Shaping an antibody against an MJ0042 family protein

A tyrosine on a helix, with small alanines nearby, is the landmark of this site on the MJ0042 family finger-like domain-containing protein from Electrothrix. The site also includes a strand of alternating charged and hydrophobic residues.

Target sequence: MENKPAKPKIDFEIDDNANAALVISCGNCSTATKIPSEELSPDSHIKCSGCNYAFEITADDITAIKQYLDDAKKML

Starting antibody Fv: VH: EVQLVESGGGLVQPGGSLRLSCAASGFTLSKYVMHWVRQAPGKGLEWVASILLRRGRTSYADSVKGRFTISADTSKNTAYLQMNSLRAEDTAVYYCARTGPGTIRIFSTPYIPYWGQGTLVTVSS VL: DIQMTQSPSSLSASVGDRVTITCRASQSIPFFVAWYQQKPGSAPSLLIYSAFGLQSGVPSRFSGSRSGTDFTLTISSLQPEDFATYYCQQQESFTIFTFGQGTKVEIK

Every structure and binding verdict here is computed, and none is measured. Residues are numbered sequentially along each chain. Each step makes several swaps in the baseline, the best design so far, and they carry forward only if predicted binding is stronger.

1. Problem: What follows from heavy-chain R57A+S108R with light-chain F31N+F32L? Solution: Predicted binding is weaker. Light-chain F31 lies against target P8, I10, I57, D61 and I65, whereas asparagine keeps only I10, and leucine at 32 gives up I65. The pose shifts, and heavy-chain A57 scarcely reaches target M75. Heavy-chain R108 gains a salt bridge to target D11, apparently too little to repay the lost hydrophobic contact.

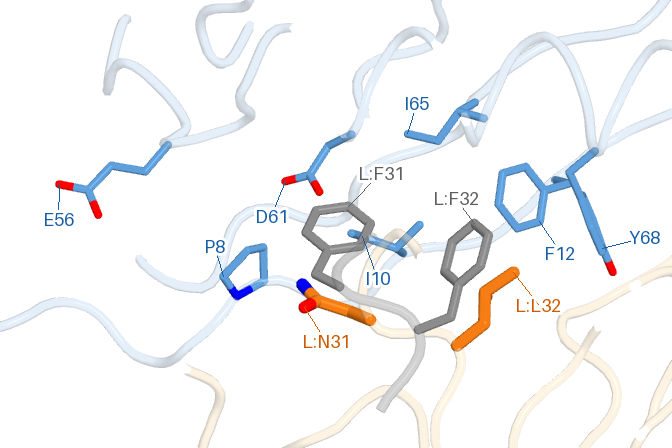
Light-chain F31N+F32L near target I10, F12, I65 and Y68, with old side chains gray, new ones orange and target residues blue. These views use one predicted model apiece and draw its polar contacts as dashes; the text goes by what most predictions agree on, which may be fewer bonds.

2. Problem: How does light-chain G53T+E92Y fare? Solution: Predicted affinity is higher, and this becomes the baseline. Light-chain E92 has no lasting partner, but tyrosine rests against target A64 and Y68 and hydrogen bonds to the A64 backbone. A ring tipped with a hydroxyl can do both jobs. Light-chain T53 only grazes target K9, so the tyrosine offers the clearer explanation, though neither swap is tested alone.

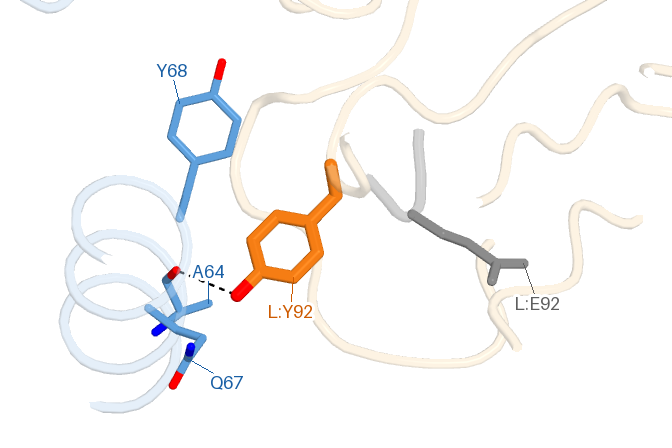
Light-chain E92Y beside target A64, Q67 and Y68.

3. Problem: What about heavy-chain R105K with light-chain F31Y+Y92D+F94D? Solution: Predicted binding is far weaker. The variant cannot be placed reliably, so its contacts are unknown. In the baseline, heavy-chain R105 pairs with target E13, light-chain F31 covers target I10 and I57, and light-chain Y92 and F94 share target Y68. Replacing the latter two rings with aspartates plausibly removes packing and brings negative charge to an already acidic helix.

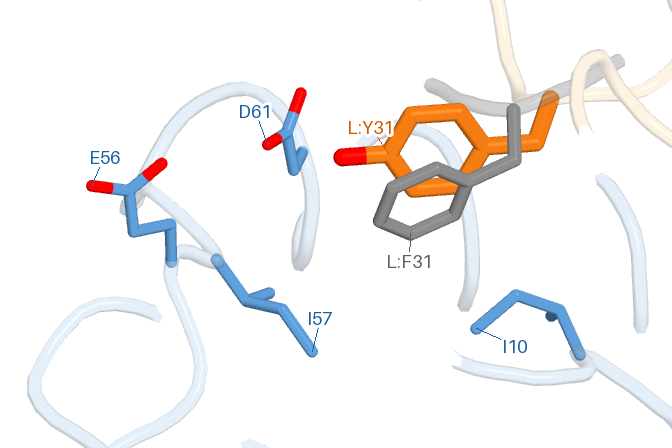
Light-chain F31Y, laid onto the baseline's pose, near target I10, E56, I57 and D61.

4. Problem: Where does heavy-chain R105K with light-chain P30L+S50K lead? Solution: To lower predicted affinity. Heavy-chain position 105 loses its salt bridge to target E13, while light-chain K50 forms one with target D11. Light-chain L30 meets the same target residues as proline, D61, A64 and I65, so its bulk finds no new partner. A backbone hydrogen bond from light-chain G64 to target K7 also disappears, which may contribute.

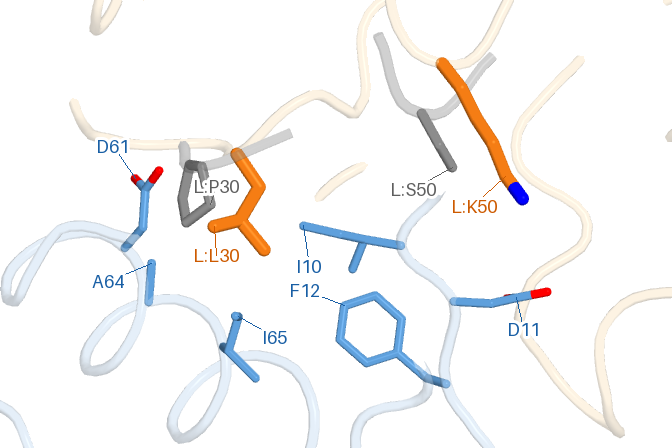
Light-chain P30L+S50K near target I10, D11, D61 and I65.

5. Problem: What is the effect of heavy-chain L52A with light-chain P30M+F32R+F94I? Solution: Predicted binding weakens. On the light chain, M30 reaches target I10 and I57, but R32 loses target F12, and I94 trades target Y68 and D71 for L76. Heavy-chain A52 only brushes target M75. Even the unchanged light-chain Y92 loses its contacts, suggesting a loosened hold along the helix.

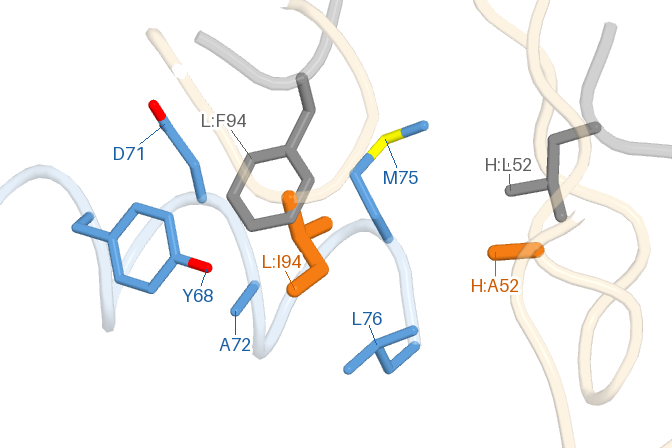
Light-chain F94I and heavy-chain L52A near target Y68, A72, M75 and L76.

6. Problem: How does heavy-chain I104K+F107L compare? Solution: Predicted affinity is about the same, and the baseline stays. Leucine keeps the phenylalanine's contacts with target I14 and A72, though not L76. Heavy-chain position 104 goes from grazing target I14 to having no regular partner. The ring at heavy-chain 107 appears dispensable.

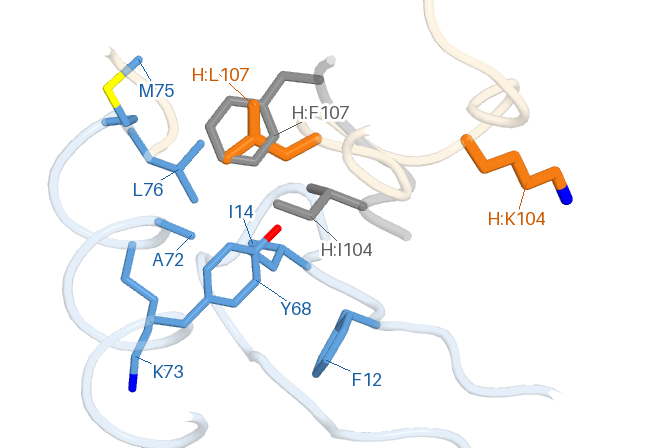
Heavy-chain I104K+F107L near target I14, A72 and L76.

7. Problem: What comes of heavy-chain T109I with light-chain F32R? Solution: Predicted binding is essentially unchanged, so neither swap is kept. Arginine lies against target F12 and Y68 as phenylalanine does, perhaps using its long carbon stem and flat tip. Heavy-chain position 109 loses only a faint touch on target Y68. This suggests that F32R alone does not explain step 5.

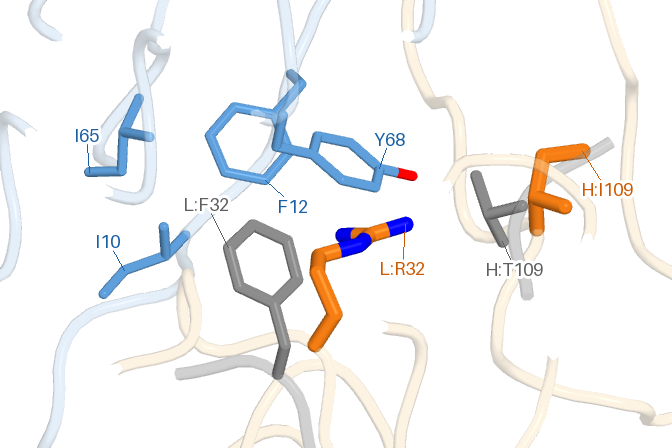
Light-chain F32R and heavy-chain T109I near target F12 and Y68.

8. Problem: What happens with heavy-chain I104K+I106V and light-chain P30A? Solution: Predicted binding is stronger, giving a new baseline. Heavy-chain V106 settles against target I14, which isoleucine only skims, and heavy-chain R105 gains a salt bridge to target D16. Heavy-chain K104 makes only marginal contact. Light-chain A30 keeps target D61 and I65 while releasing A64. Smaller side chains may let the loops seat better, but the credit cannot be divided.

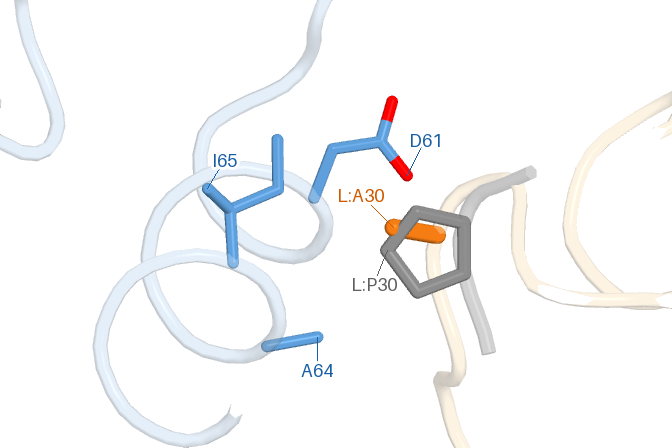
Light-chain P30A beside target D61, A64 and I65.

9. Problem: How does heavy-chain P110L with light-chain F31Y turn out? Solution: Predicted affinity is lower. Tyrosine preserves packing on target I10 and I57 and adds a hydrogen bond to the E56 backbone. However, leucine largely gives up proline's contact with target Y68, and heavy-chain T103 leaves target F12. Lost packing may outweigh the new bond, or the hydroxyl may be costly to bury.

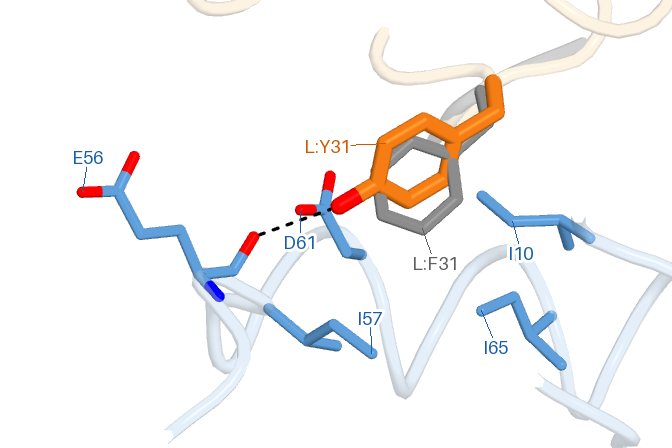
Light-chain F31Y among target I10, E56, I57 and I65.

10. Problem: What does heavy-chain S108R with light-chain Y92V+F94Y do? Solution: It makes predicted binding weaker. Light-chain V92 loses target A64 and hardly reaches Y68, while light-chain Y94 retains only target M75. Heavy-chain R108 again pairs with target D11, but also sits near the like-charged K9. Reduced helix coverage and repulsion are both plausible costs.

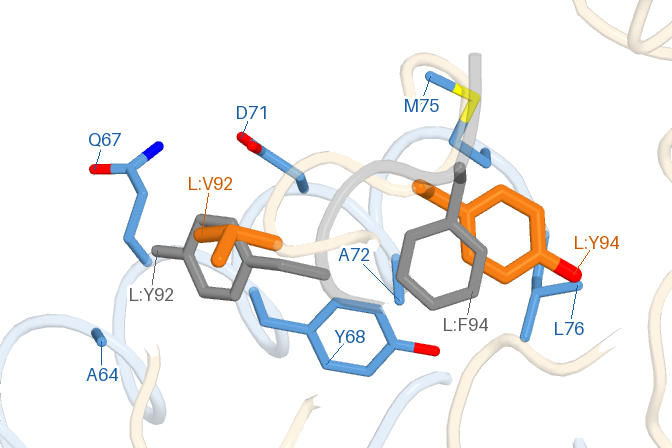
Light-chain Y92V+F94Y along target A64, Y68, A72 and M75.

11. Problem: What results from heavy-chain L52I with light-chain S28N+T53G+F94Y? Solution: Lower predicted affinity. The swaps at heavy-chain 52 and light-chain 28 leave their contacts as they are. Glycine surrenders threonine's packing on target K9. Light-chain Y94 hydrogen bonds to target Y68 but loses D71 and M75, so here too tyrosine covers less of the helix than phenylalanine.

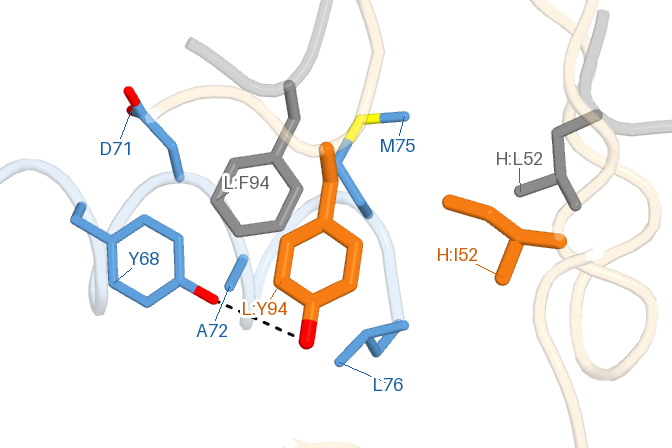
Light-chain F94Y and heavy-chain L52I near target Y68, D71, A72 and M75.

12. Problem: How does heavy-chain R54H with light-chain I29Q+T53V perform? Solution: Predicted affinity is much lower. Histidine loses only glancing contacts with target M75 and L76, glutamine gains packing on target A64, and valine keeps target K9. These local changes do not explain so large a drop. Indirect losses may matter: the hydrogen bond from light-chain Y92 to target A64 and the salt bridge from heavy-chain R105 to target D16 both vanish.

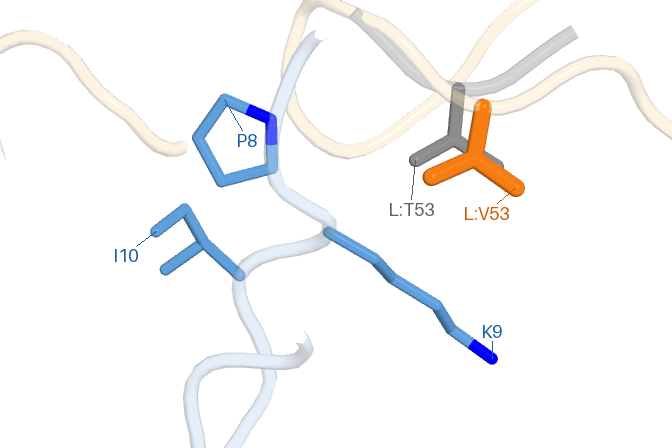
Light-chain T53V beside target P8, K9 and I10.

13. Problem: What follows from heavy-chain F107G+I112F with light-chain F32N+S50L? Solution: Predicted affinity is higher, and all four swaps join the baseline. Light-chain L50 presses against target I10 and F12, where serine only grazes I10. This hydrophobic match may compensate for light-chain N32 nearly letting go of target F12 and Y68. Heavy-chain F107 has no stable contact left to lose, and heavy-chain 112 has none before or after. Elsewhere, heavy-chain R57 and light-chain T95 pick up target M75.

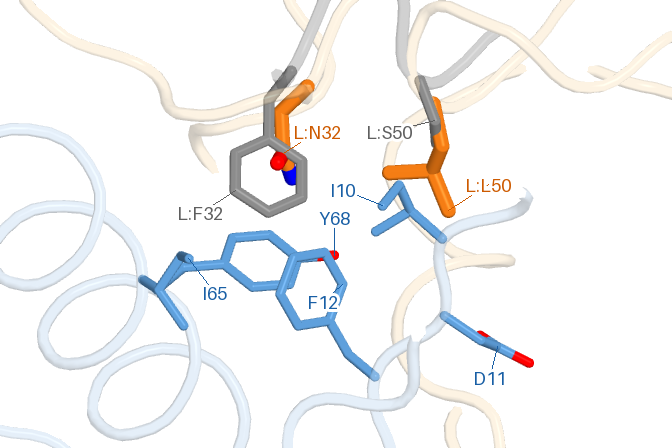
Light-chain F32N+S50L near target I10, F12 and Y68.

14. Problem: Where does heavy-chain K104R with light-chain A30P lead? Solution: Predicted binding becomes weaker. Heavy-chain K104 now shares a backbone-to-backbone hydrogen bond with target I14, which arginine loses despite its equal charge. Proline regains target D61 and A64, yet heavy-chain P110 leaves target Y68 and light-chain T53 leaves target K9. Loop placement seems to matter more than the added local contact.

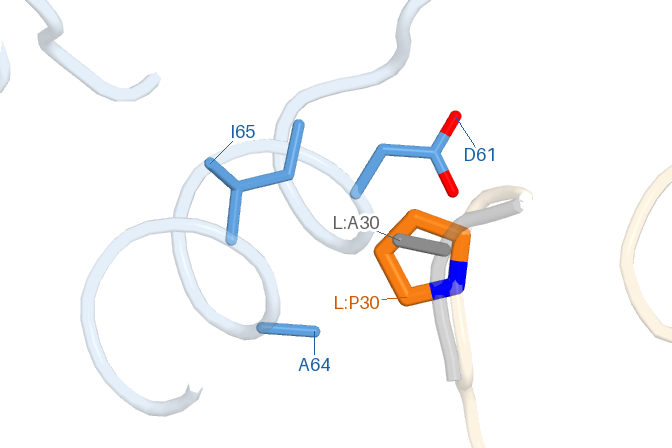
Light-chain A30P beside target D61, A64 and I65.

15. Problem: What about heavy-chain R105I+G107F with light-chain F52L+Y92D? Solution: Predicted binding is far weaker. Light-chain D92 abandons target A64 and Y68, while light-chain L52 loses the ring's hold on target K7, P8 and I10. Heavy-chain position 105 is peripheral with either residue. Heavy-chain F107 gains target D16 and L76, apparently not enough to offset losing the two light-chain rings.

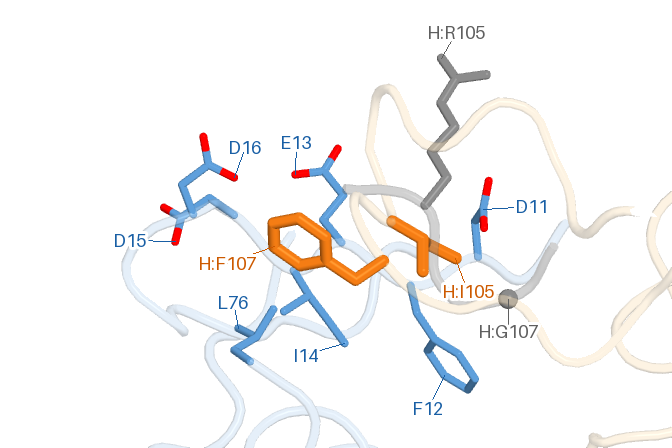
Heavy-chain R105I+G107F near target F12, I14, D16 and L76.

The best design overall is the baseline from step 13, with far stronger predicted binding than the start and a confidently modelled interface. It carries heavy-chain I104K+I106V+F107G+I112F and light-chain P30A+F32N+S50L+G53T+E92Y.

Final sequence: VH: EVQLVESGGGLVQPGGSLRLSCAASGFTLSKYVMHWVRQAPGKGLEWVASILLRRGRTSYADSVKGRFTISADTSKNTAYLQMNSLRAEDTAVYYCARTGPGTKRVGSTPYFPYWGQGTLVTVSS VL: DIQMTQSPSSLSASVGDRVTITCRASQSIAFNVAWYQQKPGSAPSLLIYLAFTLQSGVPSRFSGSRSGTDFTLTISSLQPEDFATYYCQQQYSFTIFTFGQGTKVEIK

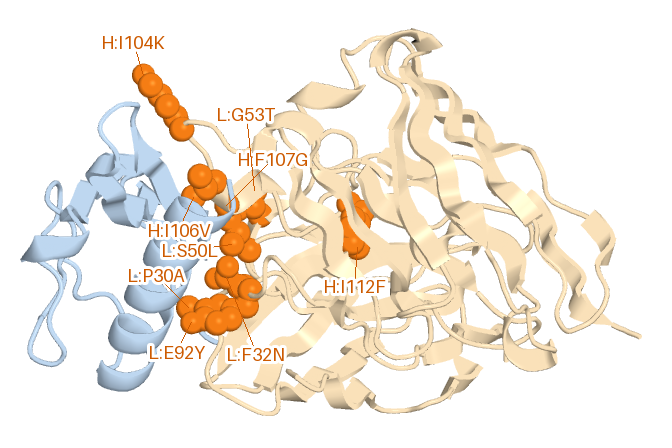
The final complex, with the target pale blue, the binder pale orange and side chains that differ from the start as orange spheres.

What does this target want? Since swaps always come in groups, each preference is an inference. Along the target helix from A64 to M75, the predictions favor aromatic cover: tyrosine at light-chain 92, which also bonds to the backbone, and phenylalanine at light-chain 94. Heavy-chain P110 joins them on target Y68, and a small alanine at light-chain 30 suits target I65.

Around target I10 and F12, they favor hydrophobic packing from light-chain F31, L50 and F52, with light-chain T53 against target K9. Heavy-chain V106 and the backbone of heavy-chain K104 hold target I14, while heavy-chain R54, R55 and R57 hydrogen bond to the backbone at the target's tail. Rings at light-chain 32 and heavy-chain 107 can be spared.

The predictions disfavor replacing the helix-facing rings with aspartate or smaller aliphatic residues, adding a hydroxyl at light-chain 31 or 94, and enlarging light-chain 30. Every variant that gains a salt bridge to target D11 has weaker predicted binding, so the hydrophobic residues flanking it look like the better places to build.